# Antibody mutations around a lysine of acetolactate synthase

A lysine on a helix of acetolactate synthase from Pasteurellaceae marked this binding site, with arginines and a tyrosine-bearing loop nearby. The binder was an antibody Fv with a heavy chain (HC) and a light chain (LC). All structures and changes in binding were computed, not measured.

Target sequence: MKNYQISISAQWRPETLERILRVVRHRGFVAVDLQSRLENQQVKMELTVQSERALSLLTNQLTKLYGVTDVSVISDEN

Starting Fv: VH: QVQLVQSGAEVKKPGASVKVSCKASGYEFTRNNINWMRQAPGQGLEWMGWIKTFNGKPTYADKFQGRVTFTLDTSISTAYMELSRLRSDDTAVYYCARLADPERDVSGFDIWGQGTLVTVSS VL: DVVMTQSPLSLPVTLGQPASISCRSSQSLLYGGDDLDLHWYLQKPGQSPQLLIYEVSNRYSGVPDRFSGSGSGTDFTLKISRVEAEDVGVYYCMQDVNNRYTFGQGTKLEIK

Computed backbone of the complex, before any changes:
Amino acid sequence: MKNYQISISAQWRPETLERILRVVRHRGFVAVDLQSRLENQQVKMELTVQSERALSLLTNQLTKLYGVTDVSVISDEN
Amino acid sequence: QVQLVQSGAEVKKPGASVKVSCKASGYEFTRNNINWMRQAPGQGLEWMGWIKTFNGKPTYADKFQGRVTFTLDTSISTAYMELSRLRSDDTAVYYCARLADPERDVSGFDIWGQGTLVTVSS
Amino acid sequence: DVVMTQSPLSLPVTLGQPASISCRSSQSLLYGGDDLDLHWYLQKPGQSPQLLIYEVSNRYSGVPDRFSGSGSGTDFTLKISRVEAEDVGVYYCMQDVNNRYTFGQGTKLEIK
Repeated sequence: MKNYQISISAQWRPETLERILRVVRHRGFVAVDLQSRLENQQVKMELTVQSERALSLLTNQLTKLYGVTDVSVISDEN
Repeated sequence: QVQLVQSGAEVKKPGASVKVSCKASGYEFTRNNINWMRQAPGQGLEWMGWIKTFNGKPTYADKFQGRVTFTLDTSISTAYMELSRLRSDDTAVYYCARLADPERDVSGFDIWGQGTLVTVSS
Repeated sequence: DVVMTQSPLSLPVTLGQPASISCRSSQSLLYGGDDLDLHWYLQKPGQSPQLLIYEVSNRYSGVPDRFSGSGSGTDFTLKISRVEAEDVGVYYCMQDVNNRYTFGQGTKLEIK
């Protein structure tokens, strides 16, 4: 089980956080820490997720998600 | 009914450009990225690239970089592919397809347009 | 770039018999023990391609259960348990690594 920290920038909508978290769940990752800030119709989100799976299985799908403008890896820790 | 409807067949001369349209209906156009493929006569499928429909940001396959342009008109739920400096080996059926919404439990290109034959002949 | 190689390229089959189509990638599609980046399409004569199987083994909506997908790493297989006349067409595998897509050459299935 590995912890990953990722940063997500997205266009804000009322459902943005829910849509991202749904993708996290469907790719087999568990969100264990979440911080988000809304600023000028942009959401900046920092997630810590856990999984046995490779992180690219999640980040590739998040990149495809409506409204998401950037996905980057902050850290790859145990 | 969810569908993608493409513009009609075109005949072009070498050196010209072609612009193919892909109109979506039955779903919210900006939720799904649009991919473009082509298929030369008797040949397999070749991916040309995709465009994010919510912001118009394209990604092009290396082979087509510099010759292809993807654009949108979201007011009419339409994506466009323009291929310039046409050659005879650009003769193909061109397809648009939407990428399945990552939020759903489906992946891949789930809806395809009917195809547009572009013939390049001198 | 990831190259997808299909075999056979031509597959004559008797109605009611099973069929099997192989797809091999030039790089492993295995990331952290998972293969999710392989999809299958059918292009019936005169039609656009249609999604059959996504993420190796999941049937798309409306696809009959005689179609199944399997595989891991570099080797993937599409199986049809009992071929019907409506199954005629060209089958393509497609890889989906880093949001850049590559198709196999296609396998033409025909009734002999």

Numbering is sequential along each chain, and residues without HC or LC belong to the target. Each round mutated the template, meaning the best design so far.

## Round 1: LC leucine 36 to glutamine, LC glutamate 55 to lysine

Swapping in LC Gln36 and LC Lys55 gave a weaker predicted binder. LC Glu55, in CDR-L2, had formed a salt bridge with Arg27, which LC Leu36 only grazed. The variant could not be placed reliably. Repulsion between lysine and arginine was a plausible cause, although neither mutation was tested alone.

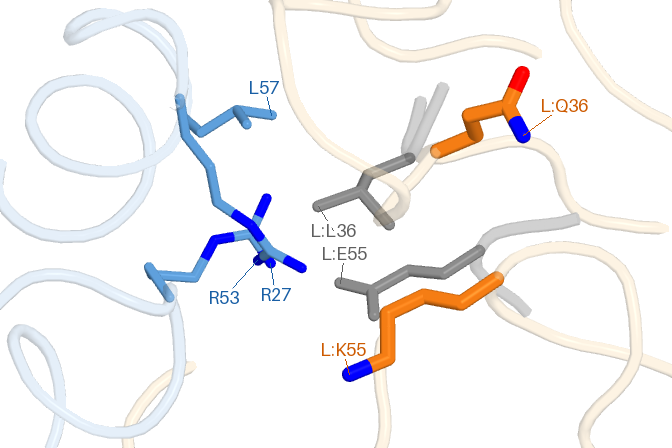
LC leucine 36 to glutamine and glutamate 55 to lysine (old side chains gray, new orange), with target Arg27, Arg53 and Leu57 in blue. These views use one predicted model apiece and draw its polar contacts as dashes; the text follows the consensus of the predictions, so the two can differ.

## Round 2: HC asparagine 33 to serine, HC aspartate 101 to serine

The double serine variant's engagement with the target likely remained steady. HC Asn33 had hydrogen-bonded to the Lys64 backbone, and HC Asp101 had brushed Arg19 and Leu65. Neither serine kept a lasting contact, while HC Glu103 gained packing against Leu65. Both original side chains seemed dispensable here, but the template was retained.

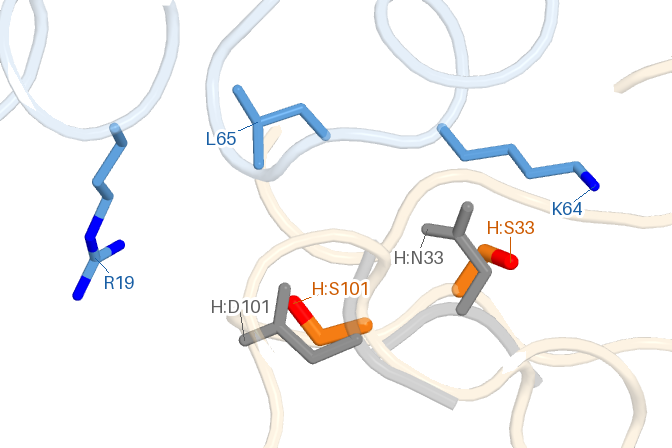
HC asparagine 33 and aspartate 101 to serine, with Arg19, Lys64 and Leu65.

## Round 3: HC proline 102 to tyrosine, HC glutamate 103 to glutamine

With HC Tyr102 and HC Gln103 in CDR-H3, the modelled interface became weaker. HC Pro102 had rested against Lys64 and Leu65, and HC Glu103 had paired with Arg19. No dependable structure emerged. A bulky tyrosine may have fitted poorly in place of the compact proline, but the two effects were not separated.

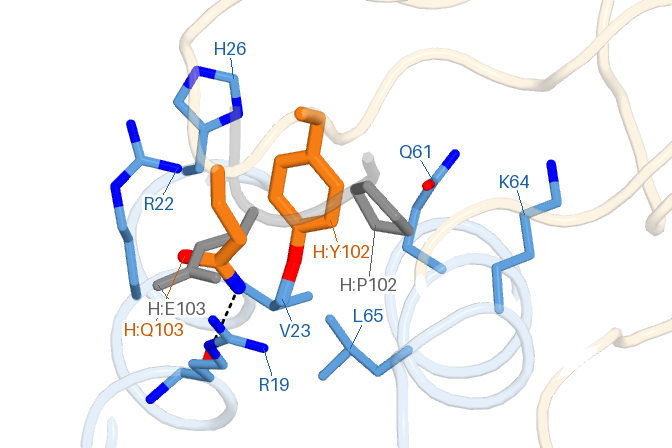
HC proline 102 to tyrosine and glutamate 103 to glutamine, with Arg19, Arg22, Lys64 and Leu65.

## Round 4: HC asparagine 33 to arginine

Introducing HC Arg33 into CDR-H1 left predicted binding much like the template's. The arginine lay against Lys64 and hydrogen-bonded to the backbone of Thr63 instead of Lys64. LC Asn99 gained a bond to Thr63, while HC Lys52 lost its own. These exchanges apparently balanced, and the mutation was not kept.

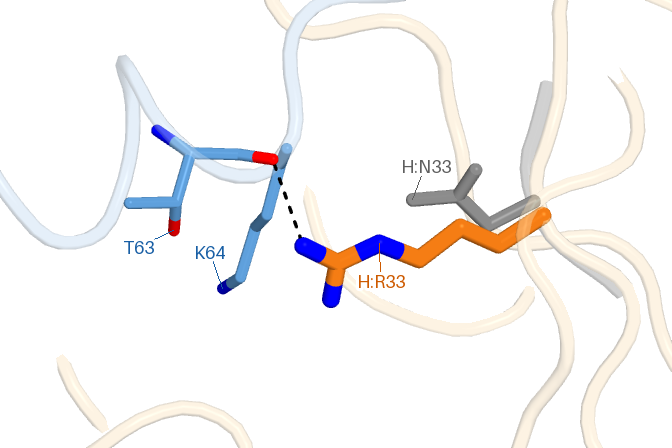
HC asparagine 33 to arginine, with Thr63 and Lys64.

## Round 5: LC aspartate 37 to lysine, LC aspartate 96 to leucine

With LC Lys37 and LC Leu96, engagement likely faded sharply. LC Asp96, in CDR-L3, had formed a salt bridge with Lys64, and LC Asp37 had skimmed Leu57. The variant's position was uncertain, but removing two acids and adding a lysine probably suited this basic surface badly.

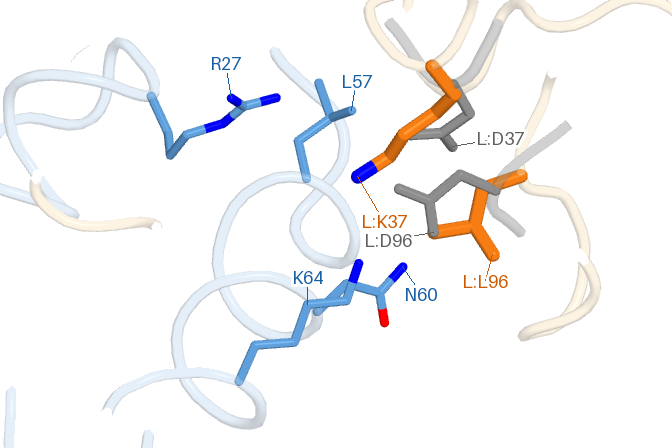
LC aspartate 37 to lysine and aspartate 96 to leucine, with Arg27, Leu57 and Lys64.

## Round 6: HC arginine 31 to tyrosine

With HC Tyr31, the computed interface became neither clearly stronger nor weaker. The CDR-H1 arginine had sat near the like-charged Arg19, whereas tyrosine packed against Tyr66. The contacts did not explain why this seemingly favorable exchange brought no gain, and the template stood.

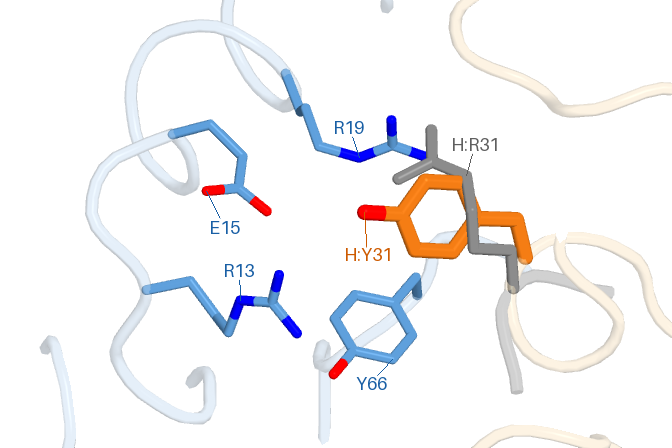
HC arginine 31 to tyrosine, with Arg13, Glu15, Arg19 and Tyr66.

## Round 7: HC threonine 30 to isoleucine, HC aspartate 105 to isoleucine

Swapping in both isoleucines left expected binding about the same. HC Ile30 packed against Tyr66, which threonine had scarcely reached, but HC Ile105 lost the aspartate's contact with His26. The gain may have offset the loss, and neither mutation was carried forward.

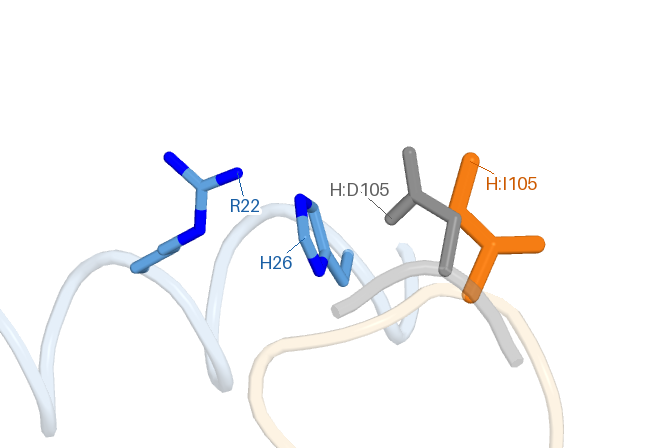
HC aspartate 105 to isoleucine, with Arg22 and His26.

## Round 8: HC phenylalanine 54 to asparagine, LC aspartate 34 to methionine

Engagement likely faded in the variant carrying HC Asn54 and LC Met34. HC Phe54, in CDR-H2, had covered the stretch from Tyr66 to Thr69, while LC Asp34 had lightly touched Arg53. The new contacts could not be established. Loss of the broad aromatic surface was a reasonable explanation, though the lost charge may have contributed.

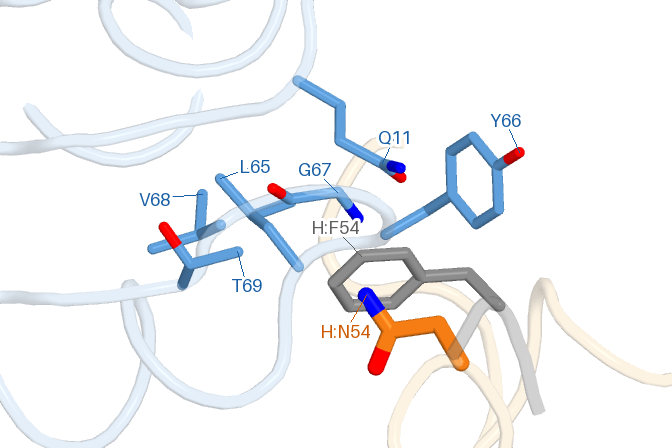
HC phenylalanine 54 to asparagine, with Tyr66, Gly67, Val68 and Thr69.

## Round 9: HC glutamate 103 to alanine

With HC Ala103, the predicted interface became far stronger, and this variant became the template. Glutamate had packed against Arg19 and Arg22, with a salt bridge to the first and a hydrogen bond from its backbone to the second. Alanine kept only the Arg19 packing. Elsewhere, HC Arg31 gained a hydrogen bond to Tyr66 and LC Glu55 to His26, while HC Phe54 lost packing with Thr69 and LC Asn99 with Lys64.

Arg19 was now paired with HC Asp101. A small side chain may therefore have let CDR-H3 settle better, with a neighboring acid supplying the charge.

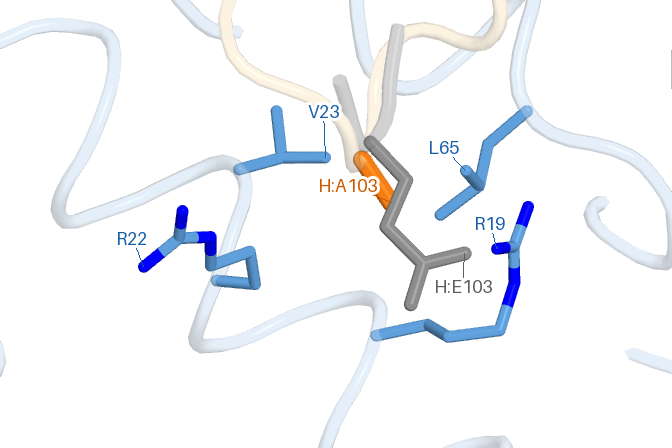
HC glutamate 103 to alanine, with Arg19, Arg22, Val23 and Leu65.

## Round 10: HC aspartate 101 to asparagine

Substituting HC Asn101 produced a far weaker predicted binder, with no trustworthy model of the complex. Asparagine resembles aspartate in shape but lacks the charge needed for the Arg19 salt bridge. Serine had been tolerated here in round 2, when HC Glu103 was still present, so this aspartate probably became important once that other acid was gone.

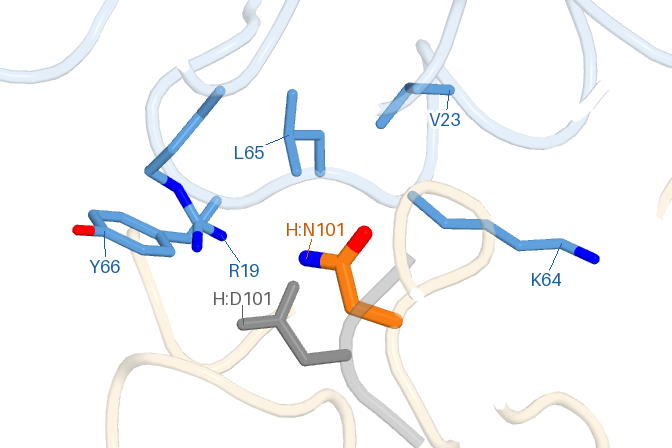
HC aspartate 101 to asparagine, superimposed, with Arg19, Lys64 and Leu65.

## Round 11: LC aspartate 35 to asparagine, LC aspartate 96 to lysine

With LC Asn35 and LC Lys96, engagement likely fell steeply. LC Asp35 had made no persistent contact, whereas LC Asp96 had paired with Lys64. Although the variant's arrangement was unresolved, charge reversal beside Lys64 was the likelier cause, consistent with round 5.

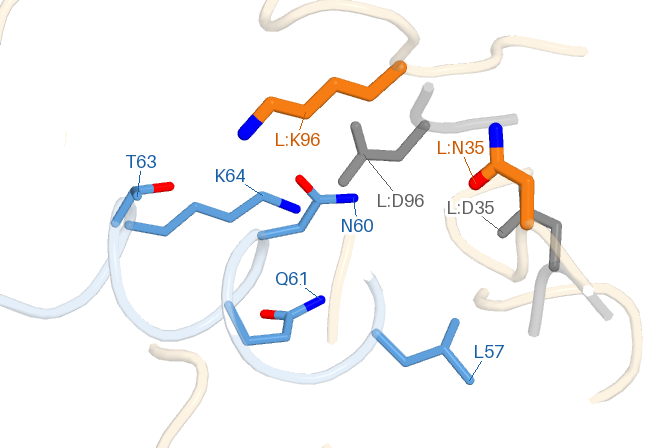
LC aspartate 35 to asparagine and aspartate 96 to lysine, with Leu57, Asn60 and Lys64.

## Round 12: HC glutamate 28 to aspartate, HC alanine 103 to arginine

With HC Asp28 and HC Arg103, the modelled interface became far weaker. HC Glu28 had no stable target contact, but HC Ala103 had sat against Arg19. No reliable geometry was obtained. A long, positive side chain there presumably crowded the loop or repelled Arg19.

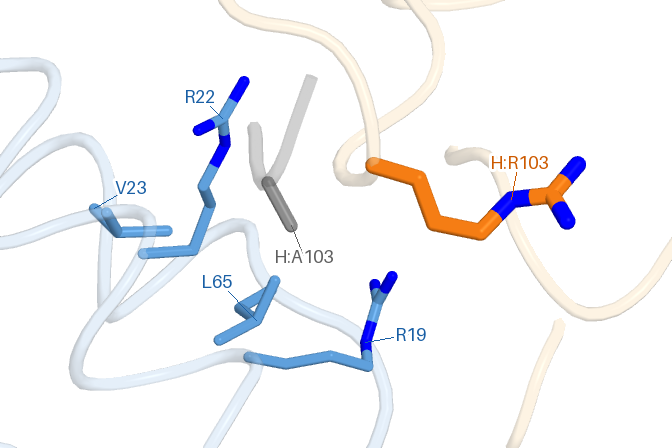
HC alanine 103 to arginine, superimposed, with Arg19 and Arg22.

## Round 13: LC tyrosine 31 to glutamate, LC aspartate 35 to asparagine

Swapping LC Glu31 and LC Asn35 into CDR-L1 gave a stronger predicted binder, and both entered the template. The glutamate only grazed Ala54, as tyrosine had, and the asparagine came into faint contact with Leu57. Such marginal contacts did not explain the gain, and neither mutation could be credited alone. Tolerance of LC Asn35 did further implicate LC Lys96 in round 11.

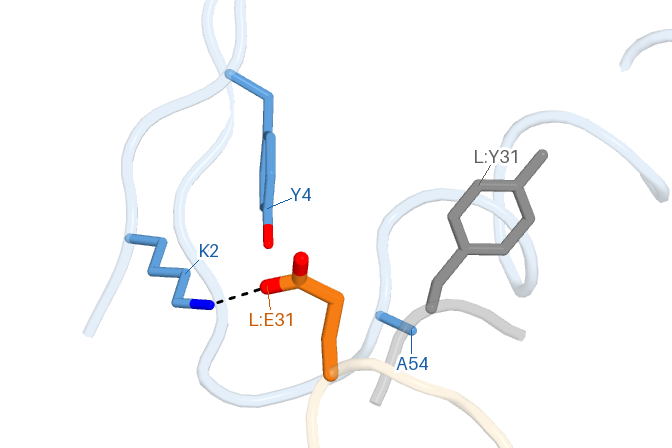
LC tyrosine 31 to glutamate, superimposed, with Lys2, Tyr4 and Ala54.

## Round 14: HC leucine 99 to glutamate, LC leucine 36 to methionine

Engagement likely intensified with HC Glu99 and LC Met36, and both were carried forward. In CDR-H3, glutamate preserved leucine's packing against Lys64 and added a salt bridge to it. Methionine kept the Leu57 contact but leaned on Arg27 instead of Arg53. LC Asn99 also gained a hydrogen bond to the Asn60 backbone. Charge pairing, the flexible methionine's fit, or both could have been responsible.

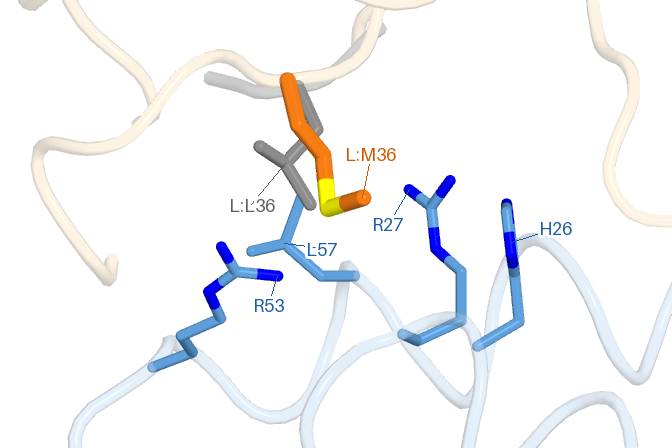
LC leucine 36 to methionine, with Arg27, Arg53 and Leu57.

## Round 15: LC aspartate 34 to glutamate

With LC Glu34, the computed interface stayed about as strong, and the template was unchanged. The longer acid lost the aspartate's salt bridge to Arg53, and HC Arg31 stopped packing against Tyr66. That bridge seemingly contributed little, which pointed toward HC Phe54 as the greater loss in round 8.

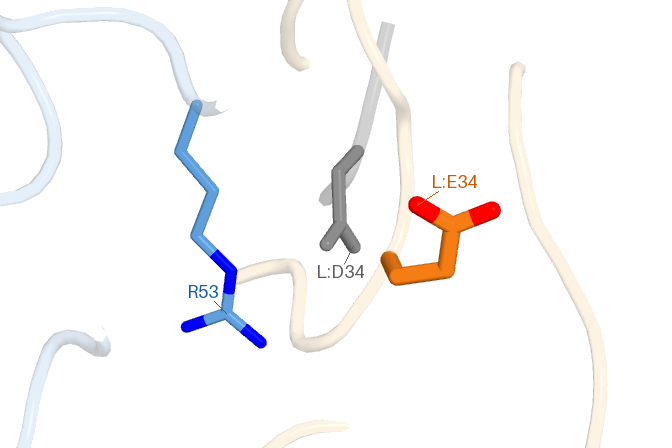
LC aspartate 34 to glutamate, with Arg53.

## Round 16: HC threonine 30 to isoleucine, LC asparagine 99 to glycine

Introducing HC Ile30 and LC Gly99 left predicted binding close to the template's, and neither was kept. Isoleucine, like threonine, merely brushed Tyr66. LC Asn99 had packed against and hydrogen-bonded to Asn60 and Lys64, whereas glycine offered only a backbone hydrogen bond to Asn60. LC Asn98 also lost its bond to Asn60. These neutral polar contacts appeared replaceable.

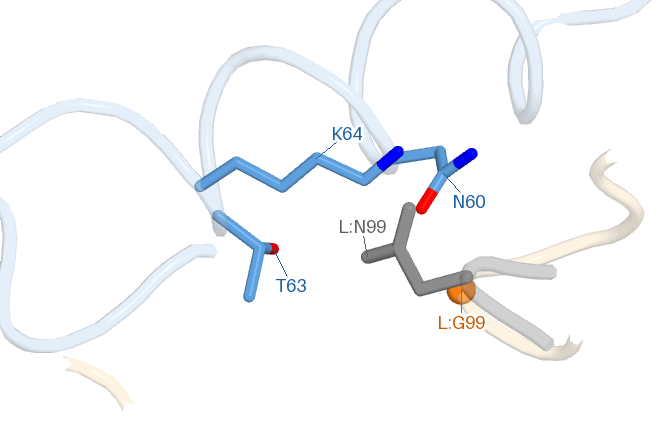
LC asparagine 99 to glycine, with Asn60, Thr63 and Lys64.

## The resulting design

The best design was that of round 14, predicted to bind far better than the starting Fv. It carried HC Glu99, HC Ala103, LC Glu31, LC Asn35 and LC Met36.

Final Fv: VH: QVQLVQSGAEVKKPGASVKVSCKASGYEFTRNNINWMRQAPGQGLEWMGWIKTFNGKPTYADKFQGRVTFTLDTSISTAYMELSRLRSDDTAVYYCAREADPARDVSGFDIWGQGTLVTVSS VL: DVVMTQSPLSLPVTLGQPASISCRSSQSLLEGGDNMDLHWYLQKPGQSPQLLIYEVSNRYSGVPDRFSGSGSGTDFTLKISRVEAEDVGVYYCMQDVNNRYTFGQGTKLEIK

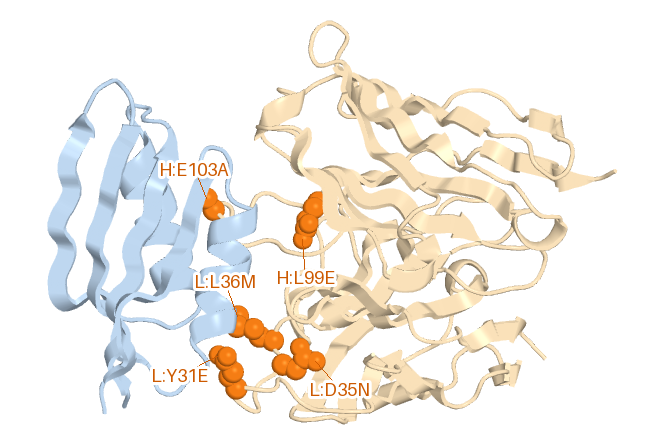
The final complex, with the target pale blue, the binder pale orange and side chains differing from the start as orange spheres.

## What the target wanted from a binder

The predictions favored well-placed acids facing the target's basic residues: LC Asp96 and HC Glu99 at Lys64, HC Asp101 at Arg19, and LC Glu55 and LC Asp37 at Arg27. Of these, only HC Asp101 was tested alone. They also favored a small side chain at HC 103, where alanine far outperformed even a salt-bridging glutamate. Paired mutations suggested keeping aromatic HC Phe54 against the Tyr66 loop, compact HC Pro102 against Lys64 and Leu65, and hydrophobic LC Met36 against Leu57.

HC positions 30, 31, 33 and 105 and LC 99 tolerated the substitutions tried. The predictions disfavored variants with bulk at HC 102 or 103, positive charges facing Arg19 or Arg27 or replacing LC Asp96, and removal of the acid on which Arg19 had come to rely.